A phenylalanine set among leucines and an isoleucine marks the binding site on this target, a proteophosphoglycan sequence from Gammaproteobacteria. The starting design is a 64-residue minibinder with three helices. Nothing here has been measured: every structure and every effect on binding is a prediction.

Target sequence: MSDKLNLSDLAGQVSSNDGKEKKLPPIEKWNPPFSGDLDMRIQRDGKWFYLGSEIKRQALVNLFSGILLREGDDYFLVTPVEKYRIQVEDAPFIAVLVETVEQDGRPCLKFHTNVGDTVVADSEHPIRVALDDATGEPSPYILVRRNLEALISRNVFYQLVDQAEVVSEGSNELVIHSAGCRYSLGRF

Starting binder sequence: MRKKKRKKEKKKRKRAFEYAEKKIKNPEAREIIFKELEKFDVPGPVIYVIVVYILAELLLEEEQ

Co-folded model of the target and the binder:
């Protein structure tokens, strides 16, 4: 045990690295009863609110992110004995940075989330782009860990588009590559 | 009405501390958790209980 353990250091341990968990609470071993709704909300921009007030301490946000459980379209925070439903506007995480790295001789896109995850886009952590039926507006995501996704921030998405390859087979398509996988960013 | 809510919250808090005492065998680690929680000013008793459970699990792996 080090001389100084603090909550910020412990919260920094709650993450995944390249799609692999560093240290996460073992929520899969817990099967608590539904305990009701908690007035907690994750905004589309990644901010967390409790009782209408923003949780500004990143350490708390990171700790809570480690006990997120998704069941279909519902999200919960779970403890060994309680399961609280929370509200998530879009995705629970935001991919705020991307970098190109080389792994096993292949170029890879490595994303960083607002809660301290890193993840390489690959066959187990795909990028997908959903289109709004009414507006056609793209919403890009990456699978980060378990069944939890990050919404790819607008700035990061523009970086992906800037480096994308145009493939003109039938229609014009923007594609990117990571870890030997090919992902569509959309057609134009 | 208020008394019933406080009793329920006190029971949940006690349950969380008992969980933490069972999971964290190192007494120094337990003291760090409780001292940090006092300094952290978490927003209310429900959040406090949730954080106790999370920290208990995080420090369990350090003891191994």
């Amino acid at each position: 045990m080090s001389d100084k353990l603090n909550l910020s250091d412990l919260a920094g341990q709650v993450s995944s690295n390249d799609g692999k968990e560093k240290k996460l609470p073992p929520i899969e071993k817990w099967n608590p009863p539904f305990s009701g709704d908690l007035d907690m909300r994750i905004q589309r921009d990644g901010k967390w609110f409790y009782l209408g007030s923003e949780i500004k301490r990143q350490a708390l946000v990171n700790l809570f992110s480690g006990i997120l459980l998704r069941e279909g379209d519902d999200y919960f925070l779970v403890t060994p004995v309680e399961k609280y439903r929370i509200q998530v506007e879009d995705a629970p995480f935001i991919a705020v940075l991307v970098e190109t790295v080389e792994q096993d001789g292949r170029p890879c896109l490595k994303f960083h989330t607002n809660v301290g995850d890193t993840v390489v886009a690959d066959s187990e952590h795909p990028i997908r782009v959903a289109l709004d039926d009414a507006t056609g507006e793209p919403s890009p995501y990456i699978l980060v860990r378990r069944n939890l996704e990050a919404l790819i921030s607008r700035n990061v998405f523009y970086q992906l588009v800037d480096q994308a390859e145009v493939v003109s087979e039938g229609s014009n398509e923007l594609v990117i590559h990571s870890a030997g996988c090919r992902y569509s960013l959309g057609r134009f | 009405m208020r008394k019933k809510k406080r009793k329920k919250e006190k029971k949940k808090r006690k349950r969380a501390f008992e969980y933490a005492e069972k999971k964290i065998k190192n007494p120094e680690a337990r003291e760090i958790i409780f001292k940090e929680l006092e300094k952290f000013d978490v927003p209310g008793p429900v959040i406090y209980v949730i954080v106790v459970y999370i920290l208990a699990e995080l420090l369990l792996e350090e003891e191994q």

The binder's third helix runs past that phenylalanine, Phe64, and the target's Tyr50, Leu63 and Ile67. Its second helix meets the target's Leu5, Leu7 and Leu60, and its first reaches target residues Pro80 to Glu82. All substitutions are in the binder. Each variant is built on and compared with the current lead, initially the starting design.

## Variant 1: Glu61Met

Glu61, in the third helix, has no stable contact with the target. With methionine there, the modelled interface deteriorates sharply. The binder can no longer be placed reliably, a result the original contacts do not explain.

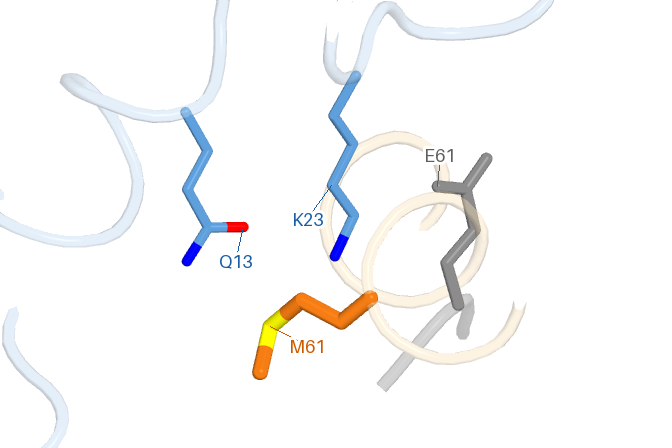
Glu61Met, overlaid on the earlier pose near target Gln13 and Lys23, with the old side chain gray, the new one orange and target residues blue. Throughout, dashed lines are the polar contacts of just the one model drawn; the description keeps to bonds found in a majority of the models.

## Variant 2: Arg15Lys/Val46Leu/Leu59Ala

Arg15 rests against the target's Val81, Val46 grazes its Leu38, Tyr50 and Tyr84, and Leu59 contacts its Leu10. The calculation strongly disfavors the combination. No dependable binding arrangement emerges. Alanine may give up useful nonpolar surface, but the three effects cannot be separated.

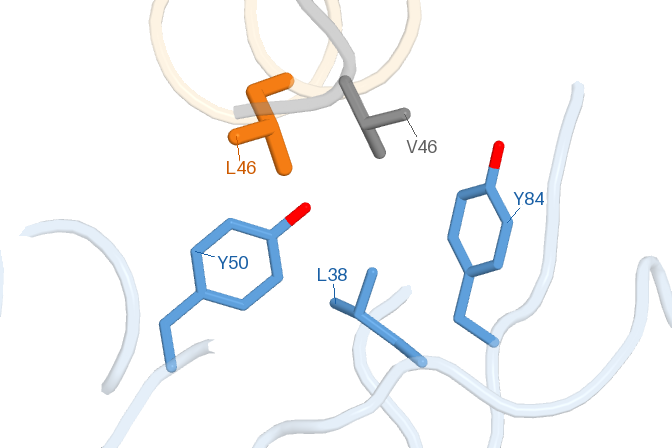
Val46Leu, overlaid on the earlier pose, with target Leu38, Tyr50 and Tyr84.

## Variant 3: Tyr53Phe

Tyr53, in the third helix, lies against the target's Thr79, Pro80 and Val81. Removing its hydroxyl is strongly disfavored by the calculation, and the binder's position becomes uncertain. The hydroxyl may suit this partly polar edge, although no hydrogen bond is identified to account for the effect.

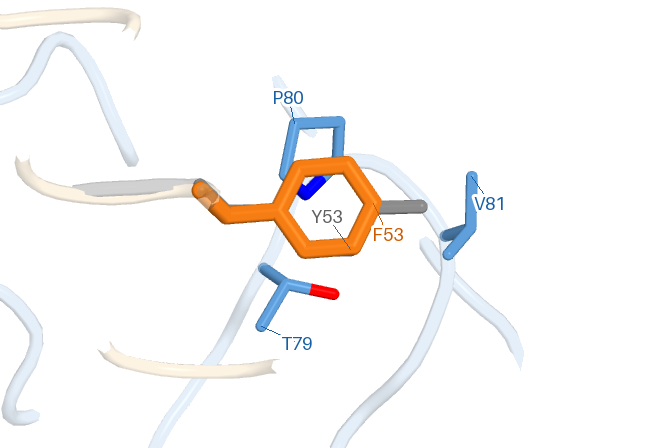
Tyr53Phe with target Thr79, Pro80 and Val81.

## Variant 4: Leu59His

Leu59 contacts the target's Leu10 from late in the third helix. The modelled interface deteriorates greatly with histidine, leaving no credible placement. A polar ring is plausibly a poor partner for the target's leucine.

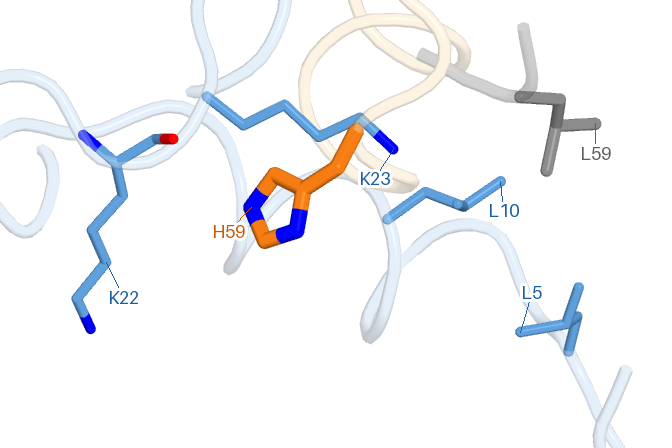
Leu59His, overlaid on the earlier pose, with target Leu5, Leu10, Lys22 and Lys23.

## Variant 5: Ile47Leu

Ile47, early in the third helix, sits against the target's Tyr50 and Phe64. With leucine the modelled interface improves, and this variant becomes the current lead. Leu47 keeps both aromatic partners and adds the target's Met40, while binder Leu55 loses target Leu63. Moving the side-chain branch farther from the backbone probably fits this hydrophobic pocket better, and leucine is also the better helix former.

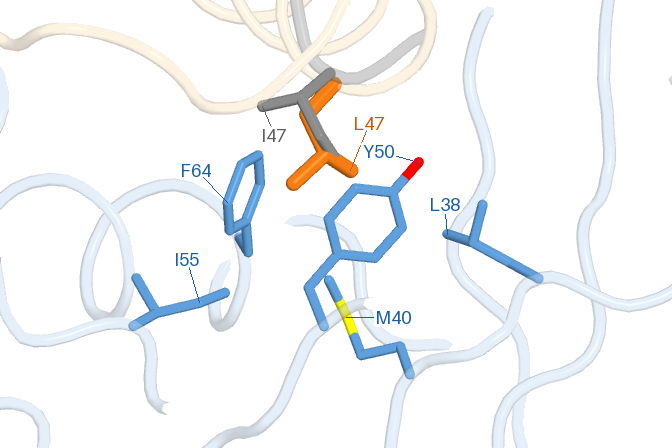
Ile47Leu with target Leu38, Met40, Tyr50, Ile55 and Phe64.

## Variant 6: Glu61Met

In the current lead, Glu61 forms a salt bridge with the target's Lys23. The calculation disfavors methionine here. Met61 lies along target Lys23 and Leu24 but cannot pair charges. Binder Phe40 also loses its backbone hydrogen bond to target Arg57, and binder Val46 and Leu58 lose target Tyr84 and Lys23, respectively. In this background, the new packing apparently fails to offset the losses.

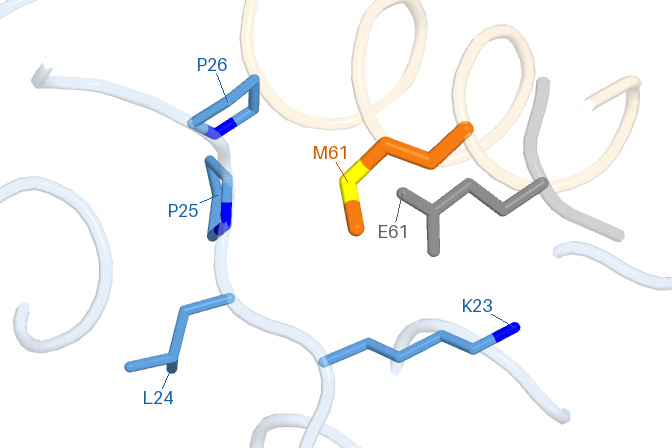
Glu61Met with target Lys23, Leu24, Pro25 and Pro26.

## Variant 7: Phe40Tyr/Val46Asn

Phe40, in the second helix, contacts the target's Leu7, Ala59 and Leu60 and makes a backbone hydrogen bond to its Arg57. Val46 touches target Tyr84. The modelled interface deteriorates markedly. Tyr40 trades target Leu7 for Leu63 and loses the hydrogen bond, while Asn46 only brushes target Tyr50. These losses may outweigh small gains along the third helix, but neither substitution is isolated.

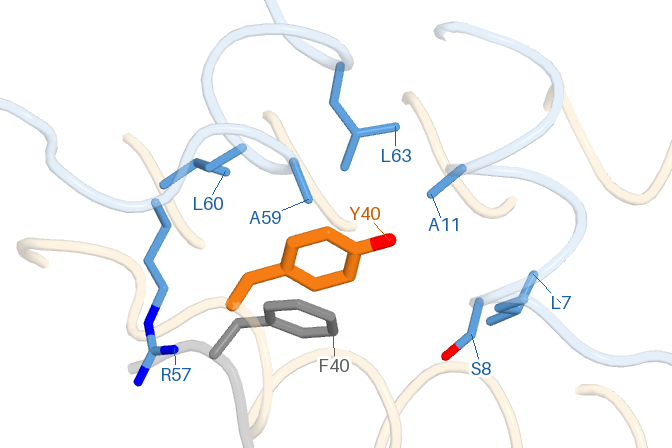
Phe40Tyr with target Leu7, Ser8, Ala11, Arg57, Ala59, Leu60 and Leu63.

## Variant 8: Leu37Gln

Leu37, in the second helix, makes no persistent target contact. Glutamine is heavily disfavored by the calculation, which finds no convincing complex. Interface contacts offer no explanation, though the leucine may support the binder's own fold.

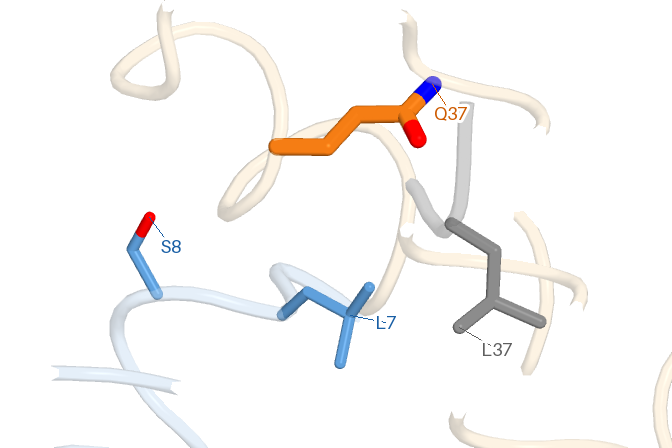
Leu37Gln, overlaid on the earlier pose, with target Leu7 and Ser8.

## Variant 9: Ile32Glu/Gly44Pro/Glu57Val

Ile32 touches the target's Leu5, Glu57 meets its Pro26 and Trp30, and the loop residue Gly44 has no regular partner. The modelled interface deteriorates severely, and no settled placement remains. A charge beside leucine, a stiffened loop or a weaker helix former could each contribute.

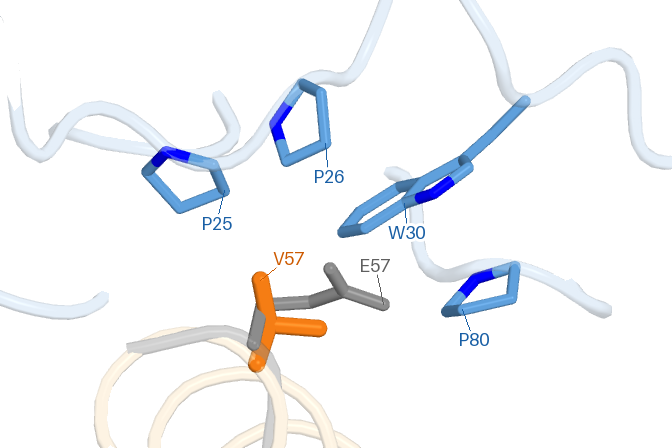
Glu57Val with target Pro25, Pro26, Trp30 and Pro80.

## Variant 10: Tyr19Lys/Leu58Pro

Tyr19, in the first helix, rests on the target's Pro80. Leu58 contacts target Val14, Lys23 and Pro25, with a backbone hydrogen bond to Lys23. The calculation strongly disfavors this pair and cannot position the binder with confidence. Proline probably distorts the third helix, although losing the tyrosine ring may matter too.

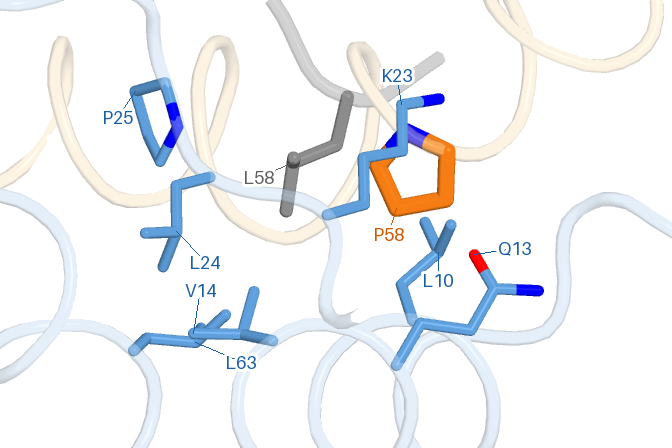
Leu58Pro, overlaid on the earlier pose, with target Leu10, Gln13, Val14, Lys23, Leu24, Pro25 and Leu63.

## Variant 11: Glu36Met/Phe40Leu/Val46Glu

Glu36 touches the target's Leu7, Phe40 meets its Leu7, Ala59, Leu60 and Arg57, and Val46 contacts its Tyr84. The calculation favors this variant, which replaces the current lead. Met36 spans target Leu5, Leu7 and Leu10. Leu40 preserves the phenylalanine's contacts, including the backbone hydrogen bond, and adds target Leu63. Glu46 hydrogen-bonds to target Tyr50, and binder Leu47 gains target Leu38. Fuller coverage of the target's leucines and the new polar contact may both help, but the credit belongs to the set.

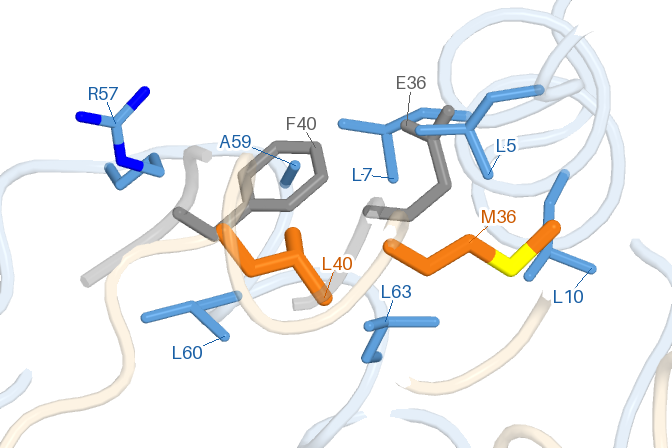
Phe40Leu and Glu36Met with target Leu5, Leu7, Leu10, Arg57, Ala59, Leu60 and Leu63.

## Variant 12: Leu40Asp/Tyr53Trp/Glu61Arg

Leu40 occupies the target's patch around Leu60, Tyr53 covers its Thr79 to Val81, and Glu61 pairs with its Lys23. A large deterioration of the modelled interface follows, with no trustworthy arrangement. Possible causes are a carboxylate among leucines, an oversized ring and a positive charge facing lysine.

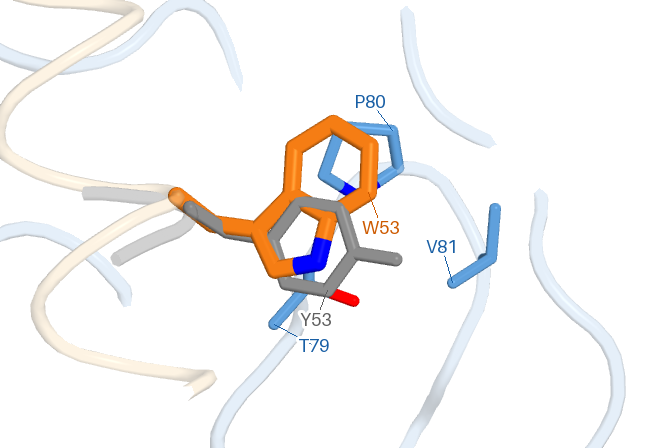
Tyr53Trp with target Thr79, Pro80 and Val81.

## Variant 13: Leu59Val

Leu59 has no consistent target contact in the current lead. Valine leaves the modelled interface essentially level and is not carried forward. Val59 skims target Leu10, while binder Leu55 gains target Leu63 and binder Leu58 loses packing against target Lys23. This peripheral position seems to tolerate a smaller aliphatic side chain.

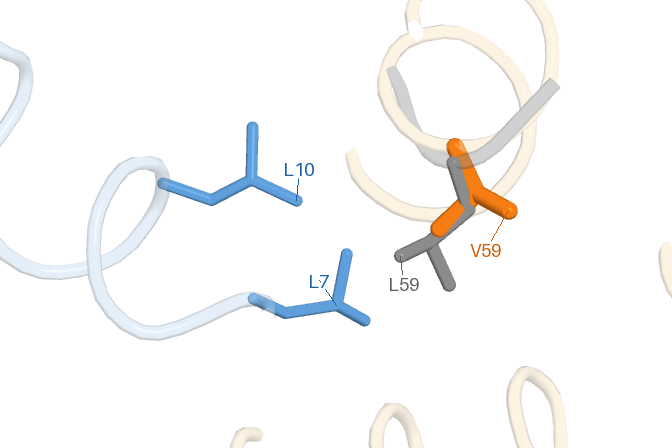
Leu59Val with target Leu7 and Leu10.

## Variant 14: Leu40Glu

Leu40 contacts the target's Leu7, Ala59, Leu60 and Leu63 and makes the backbone hydrogen bond to its Arg57. With glutamate, the modelled interface deteriorates sharply. Glu40 retains target Leu7 and forms a salt bridge with Arg57, but gives up the other contacts. The charge pair apparently cannot replace the hydrophobic packing and backbone bond.

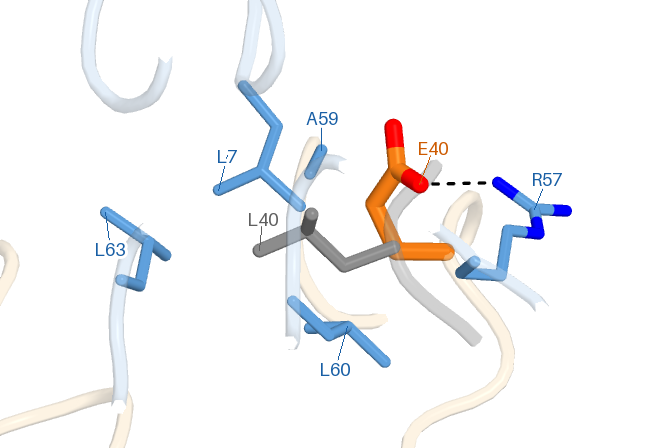
Leu40Glu with target Leu7, Arg57, Ala59, Leu60 and Leu63.

## Variant 15: Leu40Tyr/Asp41Lys/Glu62Leu

Leu40 sits in the same nonpolar patch, the loop residue Asp41 grazes the target's Arg57 and Leu60, and Glu62 hydrogen-bonds to its Gln13. The calculation shows no clear preference, so the current lead stands. Tyr40 keeps the backbone bond and target Ala59, Leu60 and Leu63. Leu62 spreads across target Leu5, Asp9, Leu10, Gln13 and Lys23, while Lys41 brings a like charge close to target Arg57. Added packing and repulsion may cancel. Tyrosine is thus tolerated at position 40 in this setting.

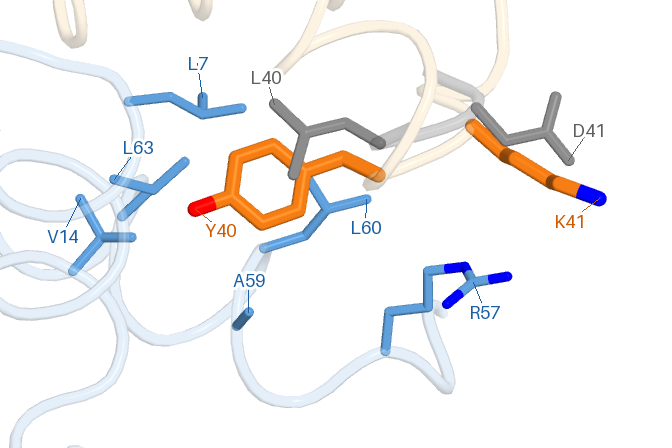
Leu40Tyr and Asp41Lys with target Leu7, Val14, Arg57, Ala59, Leu60 and Leu63.

## Variant 16: Glu46Asn/Leu59Val

Glu46 hydrogen-bonds to the target's Tyr50, and Leu59 lacks a stable partner. The modelled interface holds about even, and neither substitution is retained. Asn46 makes only glancing contact with target Tyr50, which binder Pro43 also leaves, while Val59 meets target Leu10. The hydrogen bond appears dispensable, or else packing gained elsewhere compensates for it.

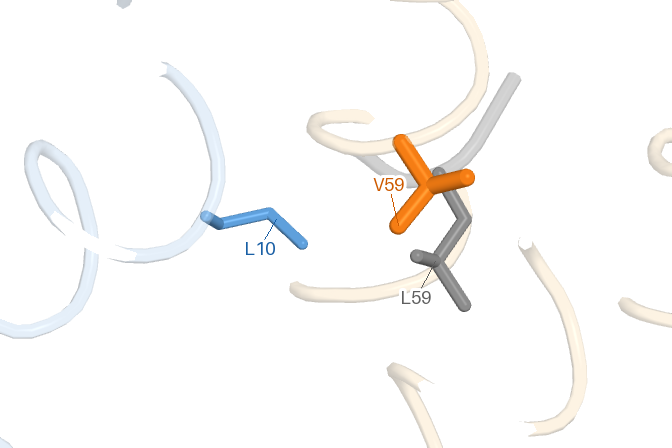
Leu59Val with target Leu10.

## Variant 17: Met36Glu/Glu61Met

Met36 lies across the target's Leu5, Leu7 and Leu10, and Glu61 forms the salt bridge with its Lys23. The modelled interface improves, making this variant the current lead. The restored Glu36 contacts target Ser8, Asp9 and Leu10 and hydrogen-bonds to the Asp9 backbone, while binder Lys39 gains a bond to the target's Ser8 backbone. Met61 lies against target Lys23 and Leu24.

The new bonds may secure the target's N-terminal segment. However, both earlier Glu61Met variants also carry Glu36 and are disfavored, so the benefit probably depends on the background, which now includes Leu40 and Glu46.

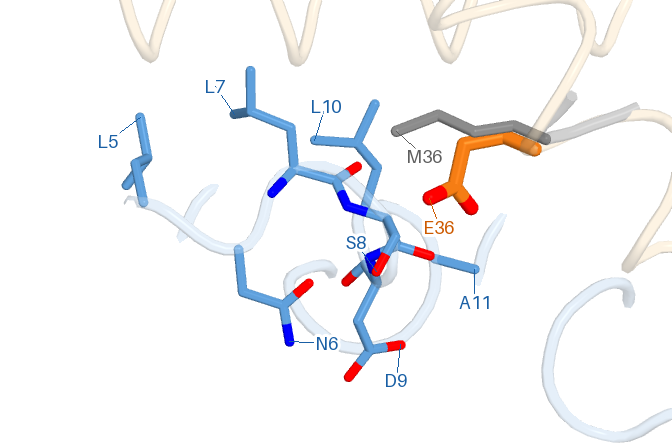
Met36Glu with target residues Leu5 through Ala11.

## Variant 18: Leu40Asn/Glu46Gln/Glu62Lys

Leu40 contacts the target's Ala11, Ala59, Leu60 and Leu63. Glu46 touches target Leu38 and bonds to Tyr50, and Glu62 meets target Leu5 and pairs with Lys23. The calculation disfavors the combination. Asn40 keeps the backbone bond to target Arg57 but packs only against its Leu7. Gln46 loses the hydrogen bond, Lys62 loses the salt bridge, and the bonds to the target's Ser8 and Asp9 backbone disappear. Any of these losses could contribute.

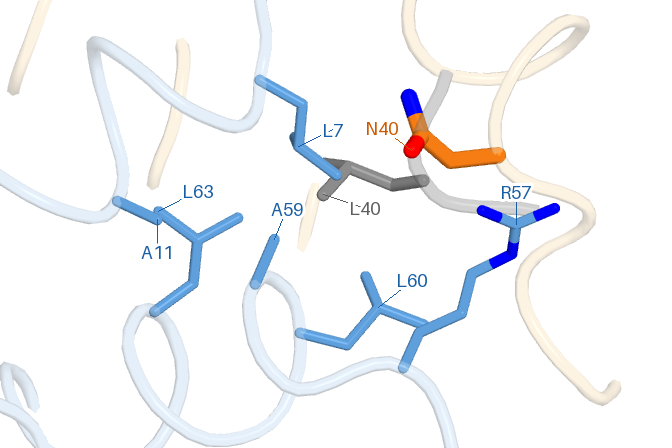
Leu40Asn with target Leu7, Ala11, Arg57, Ala59, Leu60 and Leu63.

## What the target wants

The best design overall is variant 17, which differs from the start by Phe40Leu/Val46Glu/Ile47Leu/Glu61Met. It is strongly favored over the starting design, and its interface is predicted with confidence.

Final binder sequence: MRKKKRKKEKKKRKRAFEYAEKKIKNPEAREIIFKELEKLDVPGPELYVIVVYILAELLLMEEQ

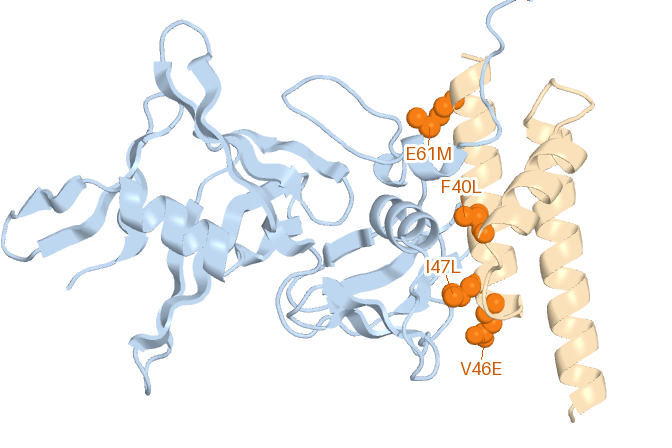
The final complex, with the target pale blue, the binder pale orange and side chains that differ from the start as orange spheres.

The predictions favor an aliphatic face on the binder's third helix, with Leu47, Ile50, Val51 and Ile54 surrounding the target's Phe64. Leucine at position 47, reaching target Met40, is the only substitution favored on its own. Binder position 40 suits a largely hydrophobic side chain that covers target Ala59, Leu60 and Leu63 while keeping the backbone bond to Arg57. Tyrosine is preferred to phenylalanine at position 53, beside target Pro80, and aliphatic residues at 55, 58 and 59 cover target Leu10.

Polar contacts line the rim: binder Glu36 and Lys39 bond to the target's backbone at Asp9 and Ser8, Glu46 bonds to its Tyr50, and Lys12 and Glu62 pair with its Glu82 and Lys23. Their individual contributions are unresolved, and methionine at 61 is favored only in combination.

The calculations argue against glutamate at binder position 40, histidine at 59 and glutamine at 37, even though that last position has no steady target contact. With less certainty, because they appear only alongside other substitutions, they also argue against small polar residues at 40 and proline within the third helix.